# Substitutions in a nanobody modelled against a LuxR-type helix-turn-helix protein

The starting design was a 113-residue nanobody set against a largely helical patch of an HTH luxR-type domain-containing protein. Every structure and effect reported here came from computational prediction, not measurement.

Target sequence: MNLKDEKILSAWEEKQSITGVHKITGYNWQQIAKVLSTYGIVANDTHEIILNLYDRGKNAKEISKITGYAETTVHAYLPRVRPAYNENISENAKRIKKYRQNK

Starting nanobody: DVQLQASGGGSVQAGGSLRLSCVASQNISVLNIMGWYRQVPGSQRERVALIKVEVPLYAGSVEGRFTISRDNAKNSIYLQMNNLKPEDSAVYYCRADVGRDYWGQGTQVTVSS

Modelled complex:
Amino acid sequence: MNLKDEKILSAWEEKQSITGVHKITGYNWQQIAKVLSTYGIVANDTHEIILNLYDRGKNAKEISKITGYAETTVHAYLPRVRPAYNENISENAKRIKKYRQNK
Amino acid sequence: DVQLQASGGGSVQAGGSLRLSCVASQNISVLNIMGWYRQVPGSQRERVALIKVEVPLYAGSVEGRFTISRDNAKNSIYLQMNNLKPEDSAVYYCRADVGRDYWGQGTQVTVSS
Repeated sequence: MNLKDEKILSAWEEKQSITGVHKITGYNWQQIAKVLSTYGIVANDTHEIILNLYDRGKNAKEISKITGYAETTVHAYLPRVRPAYNENISENAKRIKKYRQNK
Repeated sequence: DVQLQASGGGSVQAGGSLRLSCVASQNISVLNIMGWYRQVPGSQRERVALIKVEVPLYAGSVEGRFTISRDNAKNSIYLQMNNLKPEDSAVYYCRADVGRDYWGQGTQVTVSS
């Protein structure tokens, strides 16, 4: 885990919002969203919508077409590396369940 | 500014159905998130359902029983609530996110056992 990721995750534990993490760390929202997604954190409703489609096997281009989010926005909310399909379903389901419980 | 008017609440026995409507004062793009939330006194408002374009999301407790839909010609969203349970009793609020959140005044749903 690099220093940027550590700073973002620490700030997330305290602030629980992308805006709050931005204020503490100075990283832009795209950098923050990417790190949160990579470490299994669902940050907001947009993130959950995108991950639901990603979990069903949609790629960023398809998600953009389906949802109307810009492809760059979709990419920001996706993890750096896609897990194996069965792993992805399990991990995304855990992320969504945790987000719903804490909402 | 957007005004949202929620309606369709009422009293119903467990197992019954209700359909909520939310009318916006102006056209809202399908690209904007709209949805339904509910609140019981003394609790935080909780998300029930959202819709973006044609993609719905549901709370786990209502999935399979509730359906969110949208009619752009009428500037409206709906919540079809089937197989209602006493724990579904709450004030239901509609929401529109158009760069900021707008909320309706709410409509009461009461489900008796």

Numbering is sequential along each chain, not by an antibody scheme. The binder's CDR2 residues L50, K52, V53 and L57 together covered target D45, E48, I49, N52, T67 and Y69, while its CDR1 residues L31 and I33 touched target G68 and I49. Binder R47, in the framework, formed salt bridges with target D45 and E48, and R95, in CDR3, also paired with D45.

Each step applied substitutions to the binder and was compared with the baseline, the best design up to that point.

## 1. V53G

Binder V53, in CDR2, rested against target T67. Basically, V53G pushed predicted binding downward. No reliable pose emerged, possibly because glycine removed the side chain and loosened a loop central to the interface.

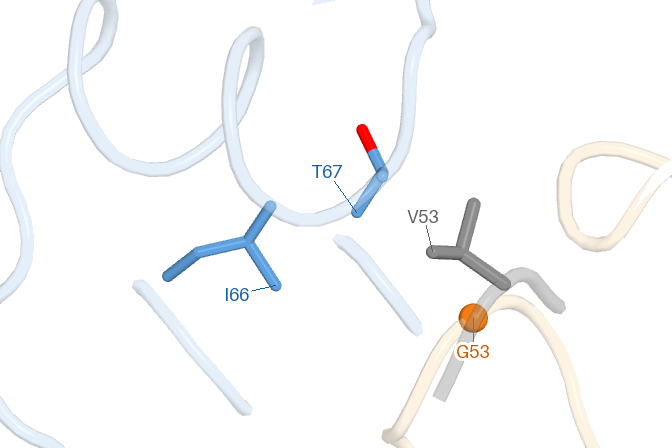
V53G near target I66 and T67, with the old side chain in gray, the new in orange and target residues in blue. Only one of the repeated predictions is pictured each time, with dashes for its possible hydrogen bonds; the text goes by what most predictions agree on, which may be fewer bonds.

## 2. L31N, P56M, D97S

Binder L31 lay against target G68, whereas P56 (CDR2) and D97 (CDR3) had no persistent contacts. In silico, the triple variant's affinity improved greatly, and it became the baseline.

N31 only grazed target T67, and M56 and S97 made no lasting contact. Binder V53 left T67, but L50 and V55 gained target I49, and E54 gained I66. CDR2 may have settled better without its proline, although no substitution could be credited individually.

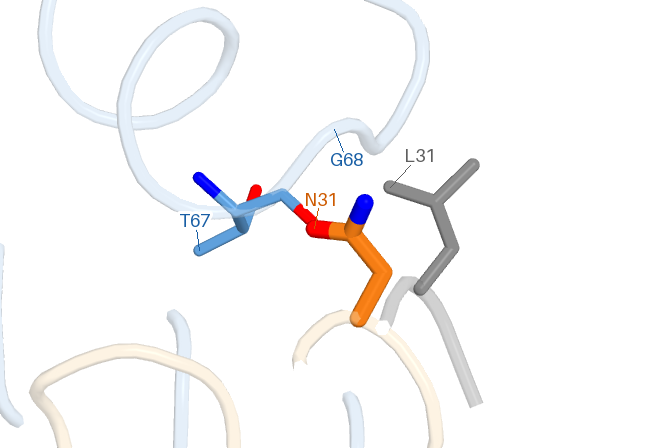
L31N near target T67 and G68.

## 3. Y58D, R95N

Binder Y58, in CDR2, had no stable contact in this baseline, while R95 formed a salt bridge with target D45. Modeling suggested that, upon Y58D and R95N, the binder lost much of its affinity. It could not be placed with confidence. Removing a positive charge and adding a negative one probably suited the acidic patch poorly, but the two effects were not separated.

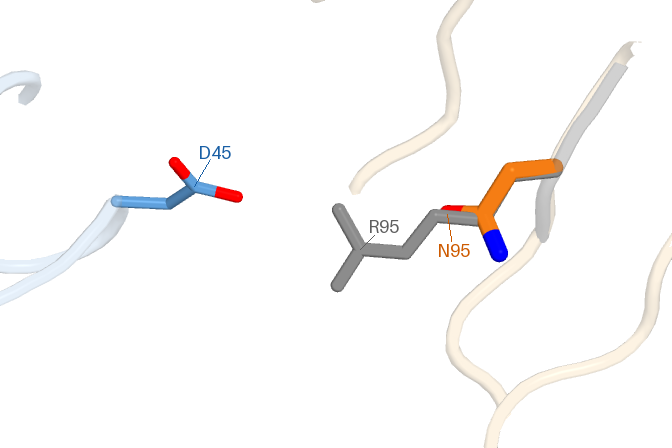
R95N near target D45, with the variant laid onto the earlier design's pose.

## 4. K52Q, V55T, A59G

In CDR2, binder K52 lay against target I49, T67 and Y69 and hydrogen-bonded to the T67 backbone. V55 touched target I49 and L53, and A59 had no regular partner. For these substitutions, the predicted binding verdict was neutral, and the baseline was kept.

Q52 reproduced the lysine's contacts, suggesting that a positive charge was unnecessary there. T55 retained only I49, and G59 stayed out of contact.

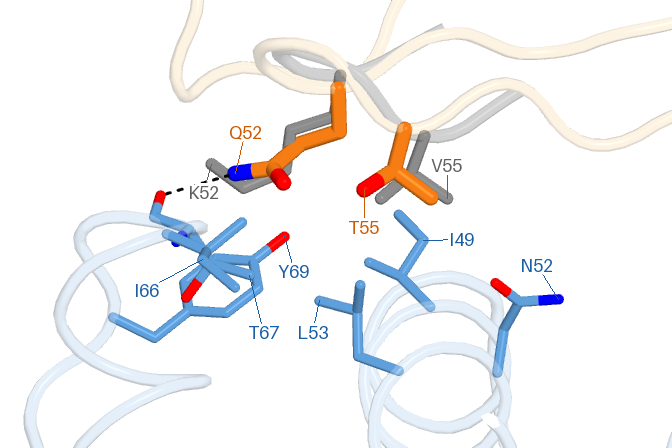
K52Q and V55T among target I49, N52, L53, I66, T67 and Y69.

## 5. L57V, Y58T

Binder L57 sat against target E48, I49 and N52, and its neighbor Y58 lacked a consistent contact. Basically, the pair pushed predicted binding downward.

V57 touched the same three residues, and T58 remained unengaged. Binder E54 lost target I66, while other contacts appeared nearby. The shorter valine may have fitted the helix less well, though the contacts gave no clear explanation.

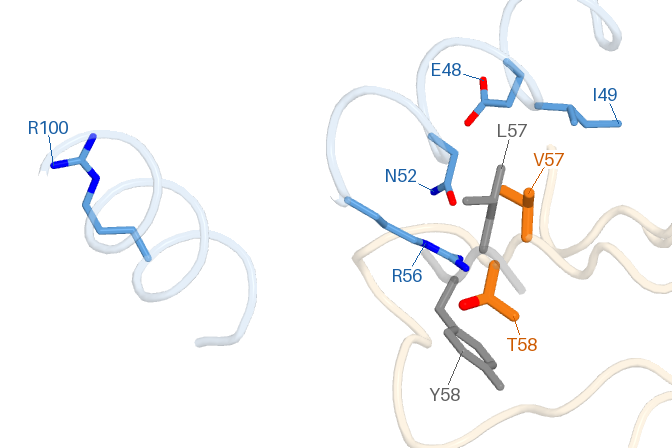
L57V and Y58T with target E48, I49, N52, R56 and R100.

## 6. L57Y, Y58R

The same binder positions were changed again: L57, on target E48, I49 and N52, and the unengaged Y58. In silico, this variant's affinity declined sharply relative to the baseline.

The pose shifted. Y57 kept E48 and N52 but not I49, R58 found no steady partner, and binder K52 lost target I49 and Y69. The bulky ring may have displaced CDR2, although the arginine could also have contributed.

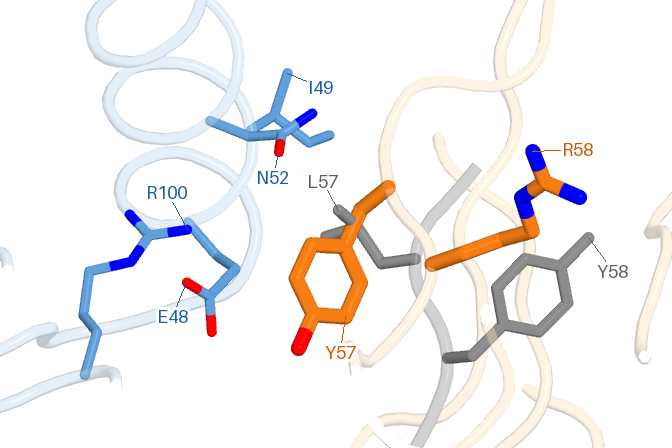
L57Y and Y58R with target E48, I49, N52 and R100.

## 7. L50P

Binder L50, at the start of CDR2, contacted target D45 and I49. Modeling suggested that, upon L50P, the binder lost a great deal of affinity. No dependable pose was obtained. Proline lacks both leucine's reach and a backbone NH, so it probably disturbed the packing and the supporting strand.

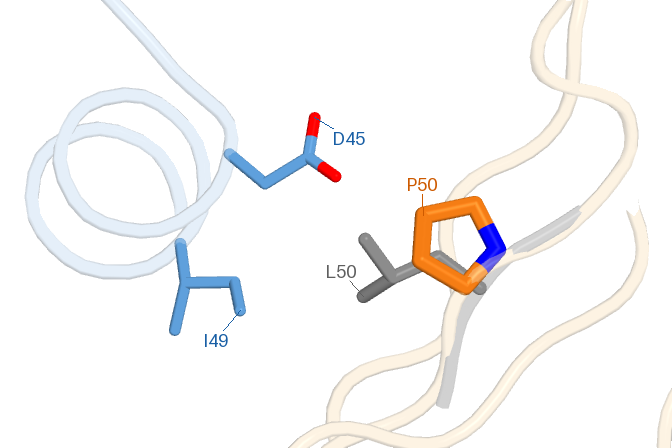
L50P near target D45 and I49.

## 8. I33V, E54D, Y58K

Binder I33 touched target I49, E54 touched target I66, and Y58 had no lasting partner. Here the predicted binding verdict was unfavorable.

V33 only brushed target I49 and Y69, D54 formed a salt bridge with target R56, and the lysine at binder position 58 remained unengaged. Shortening two interface side chains may have cost more packing than the new ion pair repaid.

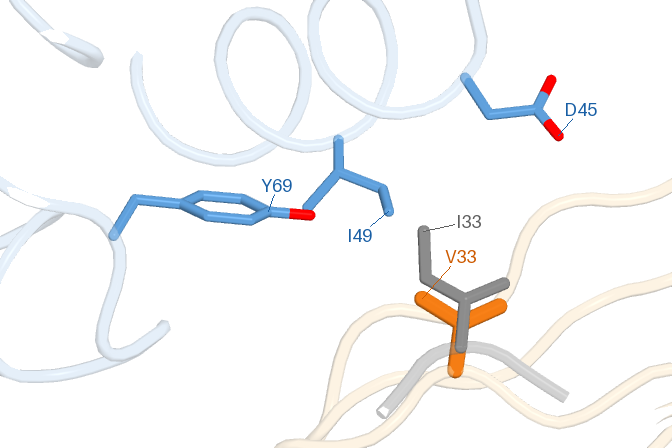
I33V near target D45, I49 and Y69.

## 9. K52F, Y58D, R95N

Binder K52 contacted target I49, T67 and Y69, R95 paired with target D45, and Y58 made no regular contact. Basically, the combination pushed predicted binding steeply downward, leaving no credible pose. Y58D and R95N had already done this in step 3, so little could be inferred about phenylalanine at position 52.

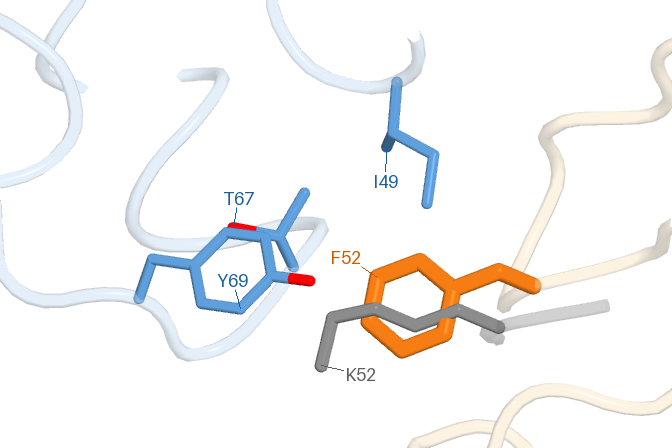
K52F near target I49, T67 and Y69.

## 10. N31Q

Binder N31, in CDR1, made only glancing contact with target T67. In silico, the N31Q variant's affinity improved, and it became the baseline.

Q31 lay against T67 and hydrogen-bonded to the backbone of target I66, so the extra methylene apparently supplied useful reach. Binder V53 also gained I66, while E54 gained target L53 and a backbone hydrogen bond with target R56.

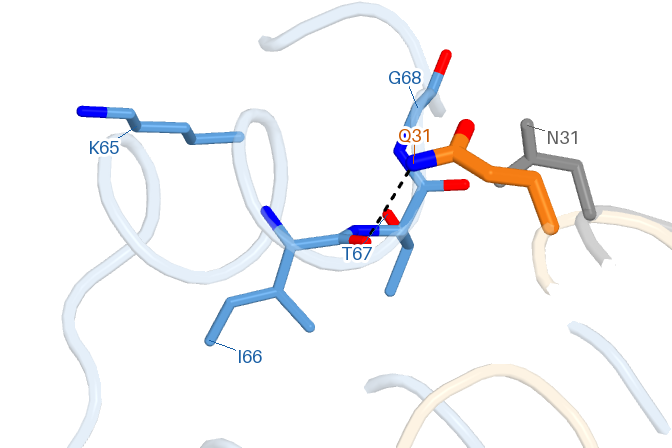
N31Q beside target K65, I66, T67 and G68.

## 11. Q31H, E54Q, Y58D

Binder Q31 engaged target I66 and T67. E54 touched target L53 and I66 and held target R56 through a salt bridge and a backbone hydrogen bond, while Y58 was unengaged. Modeling suggested that, upon these substitutions, the binder lost affinity by a wide margin.

H31 hydrogen-bonded to the T67 backbone instead, Q54 kept only I66, and D58 had no stable contact. Losing the R56 pairing was a plausible cause, but the other changes could not be excluded.

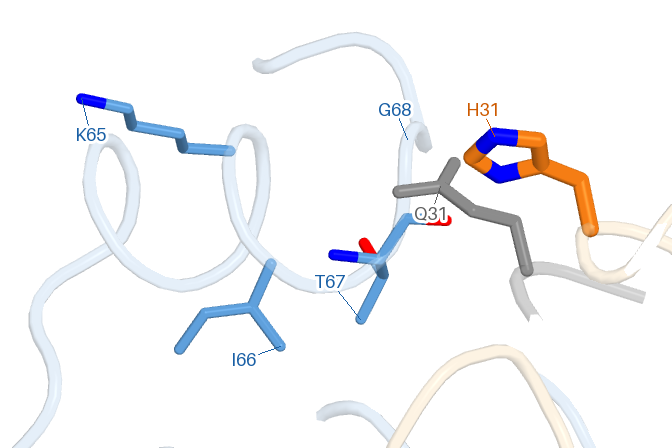
Q31H beside target K65, I66, T67 and G68.

## 12. Q31R, L57P

Binder Q31 contacted target I66 and T67, and L57 now rested on target E48 and N52. For this pair, the predicted binding verdict was strongly unfavorable. The model found no convincing pose. Proline may have distorted CDR2, though the arginine's share was unknown.

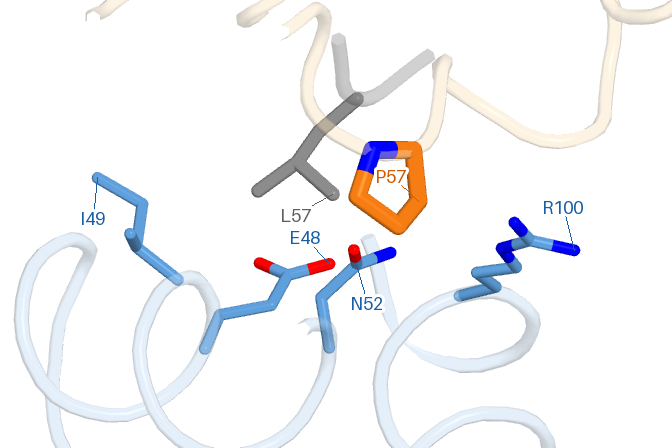
L57P near target E48, I49, N52 and R100, with the variant laid onto the earlier design's pose.

## 13. L57V

Binder L57, on target E48 and N52, was now changed alone. Basically, L57V pushed predicted binding far downward.

V57 touched target E48, I49 and N52, and the binder gained contacts around target D45 and E48. Across the interface, however, Q31 lost target I66 and T67, and V53 lost I66. The shorter, branched side chain may have tilted the binder away from that edge.

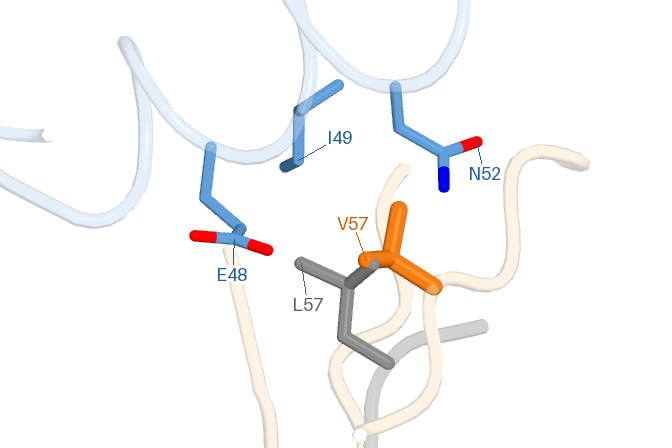
L57V near target E48, I49 and N52.

## 14. Q31Y

Binder Q31 lay against target T67 and hydrogen-bonded to the I66 backbone. In silico, the Q31Y variant's affinity was on par with the baseline, which was retained.

Y31 covered target T67 and G68 without that bond, and binder V53 and E54 lost the contacts gained in step 10. Ring packing apparently compensated, suggesting that reaching this edge mattered more than one particular hydrogen bond.

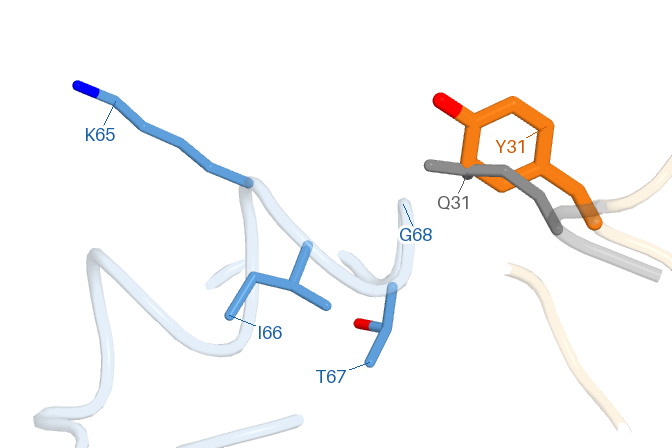
Q31Y beside target K65, I66, T67 and G68.

## 15. L50Y

Binder L50 sat against target D45 and I49. Modeling suggested that, upon L50Y, the binder lost substantial affinity. No trustworthy pose remained. Tyrosine was probably too bulky, and together with step 7 this pointed to a site closely matched to leucine.

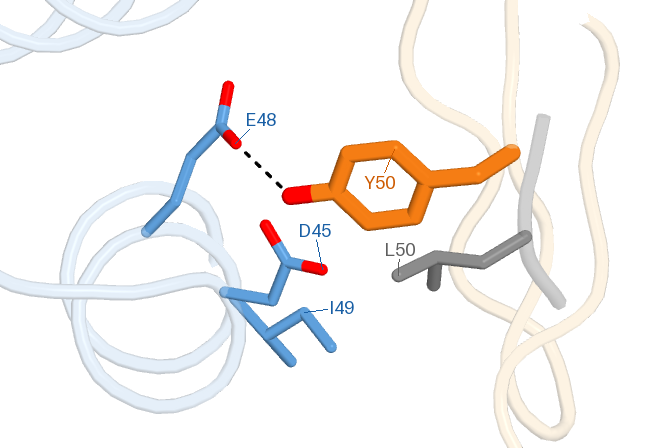
L50Y near target D45, E48 and I49.

## 16. L50Y, L57F, R95V

Binder L50 touched target D45 and I49, L57 touched target E48 and N52, and R95 paired with D45. The predicted binding verdict was strongly unfavorable, with the pose unresolved. L50Y alone had been enough for such a result, so the effects of L57F and R95V could not be judged.

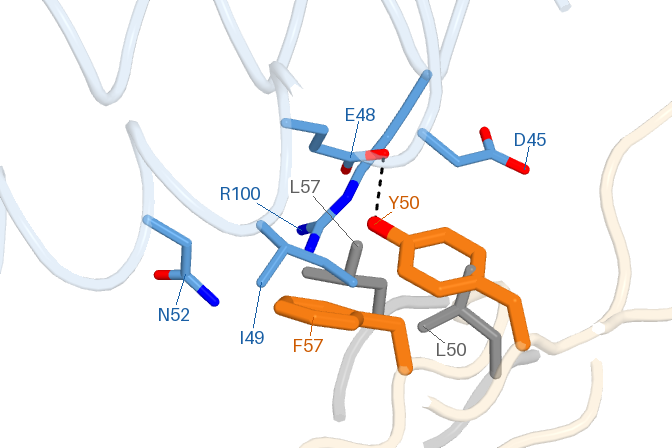
L57F and L50Y near target D45, E48, I49, N52 and R100.

## 17. I33K, K52S

Binder I33 touched target I49, while K52 contacted target I49, T67 and Y69 and hydrogen-bonded to the T67 backbone. Basically, the pair pushed predicted binding upward, and it was carried forward.

K33 lay along target D45, T46 and I49 and hydrogen-bonded to T46, while S52 kept only I49. Lysine probably preserved nonpolar packing while bringing a positive charge near the acidic patch, and serine may have made room for it. Neither substitution was tested alone.

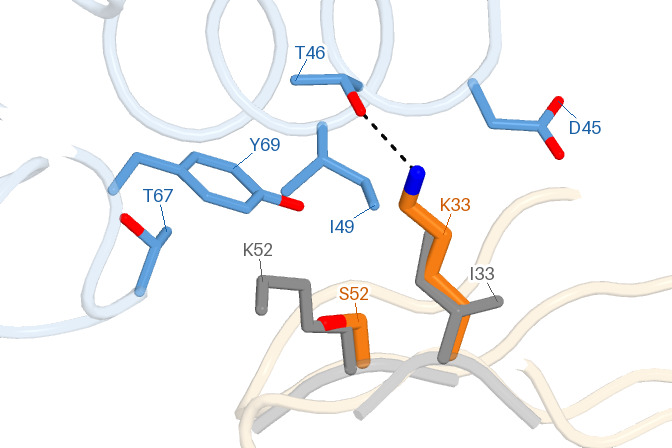
I33K and K52S among target D45, T46, I49, T67 and Y69.

## Final design and interface requirements

The step 17 variant was the best overall, with a confidently modelled interface and far stronger predicted binding than the start. Its net substitutions were L31Q, I33K, K52S, P56M and D97S.

Final nanobody: DVQLQASGGGSVQAGGSLRLSCVASQNISVQNKMGWYRQVPGSQRERVALISVEVMLYAGSVEGRFTISRDNAKNSIYLQMNNLKPEDSAVYYCRASVGRDYWGQGTQVTVSS

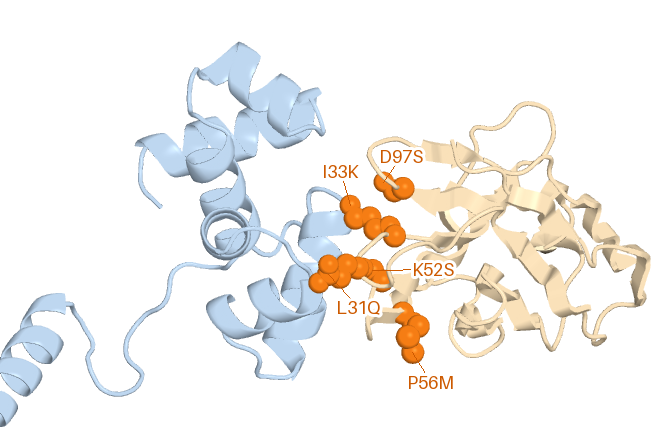
The final complex, with the target in pale blue, the binder in pale orange and side chains that differ from the start as orange spheres.

The predictions favored aliphatic packing on the target helix spanning D45 to L53, supplied by binder L50, V55 and L57. Leucine was preferred at both 50 and 57, and valine over glycine at binder position 53, which finally rested on target I66.

Around this core, they favored complementary charges: binder R47 and R95 against target D45 and E48, K33 nearby in combination with a small S52, and E54 against target R56. This evidence was less direct, since R47 was never varied and the others changed only in combinations. At binder position 31, glutamine or tyrosine reaching target T67 served about equally well.

The predictions argued most clearly against proline or tyrosine at binder position 50, glycine at 53 and valine at 57. More tentatively, they disfavored proline or aromatic rings at 57, aspartate at 58, and removal of the charge at 54 or 95.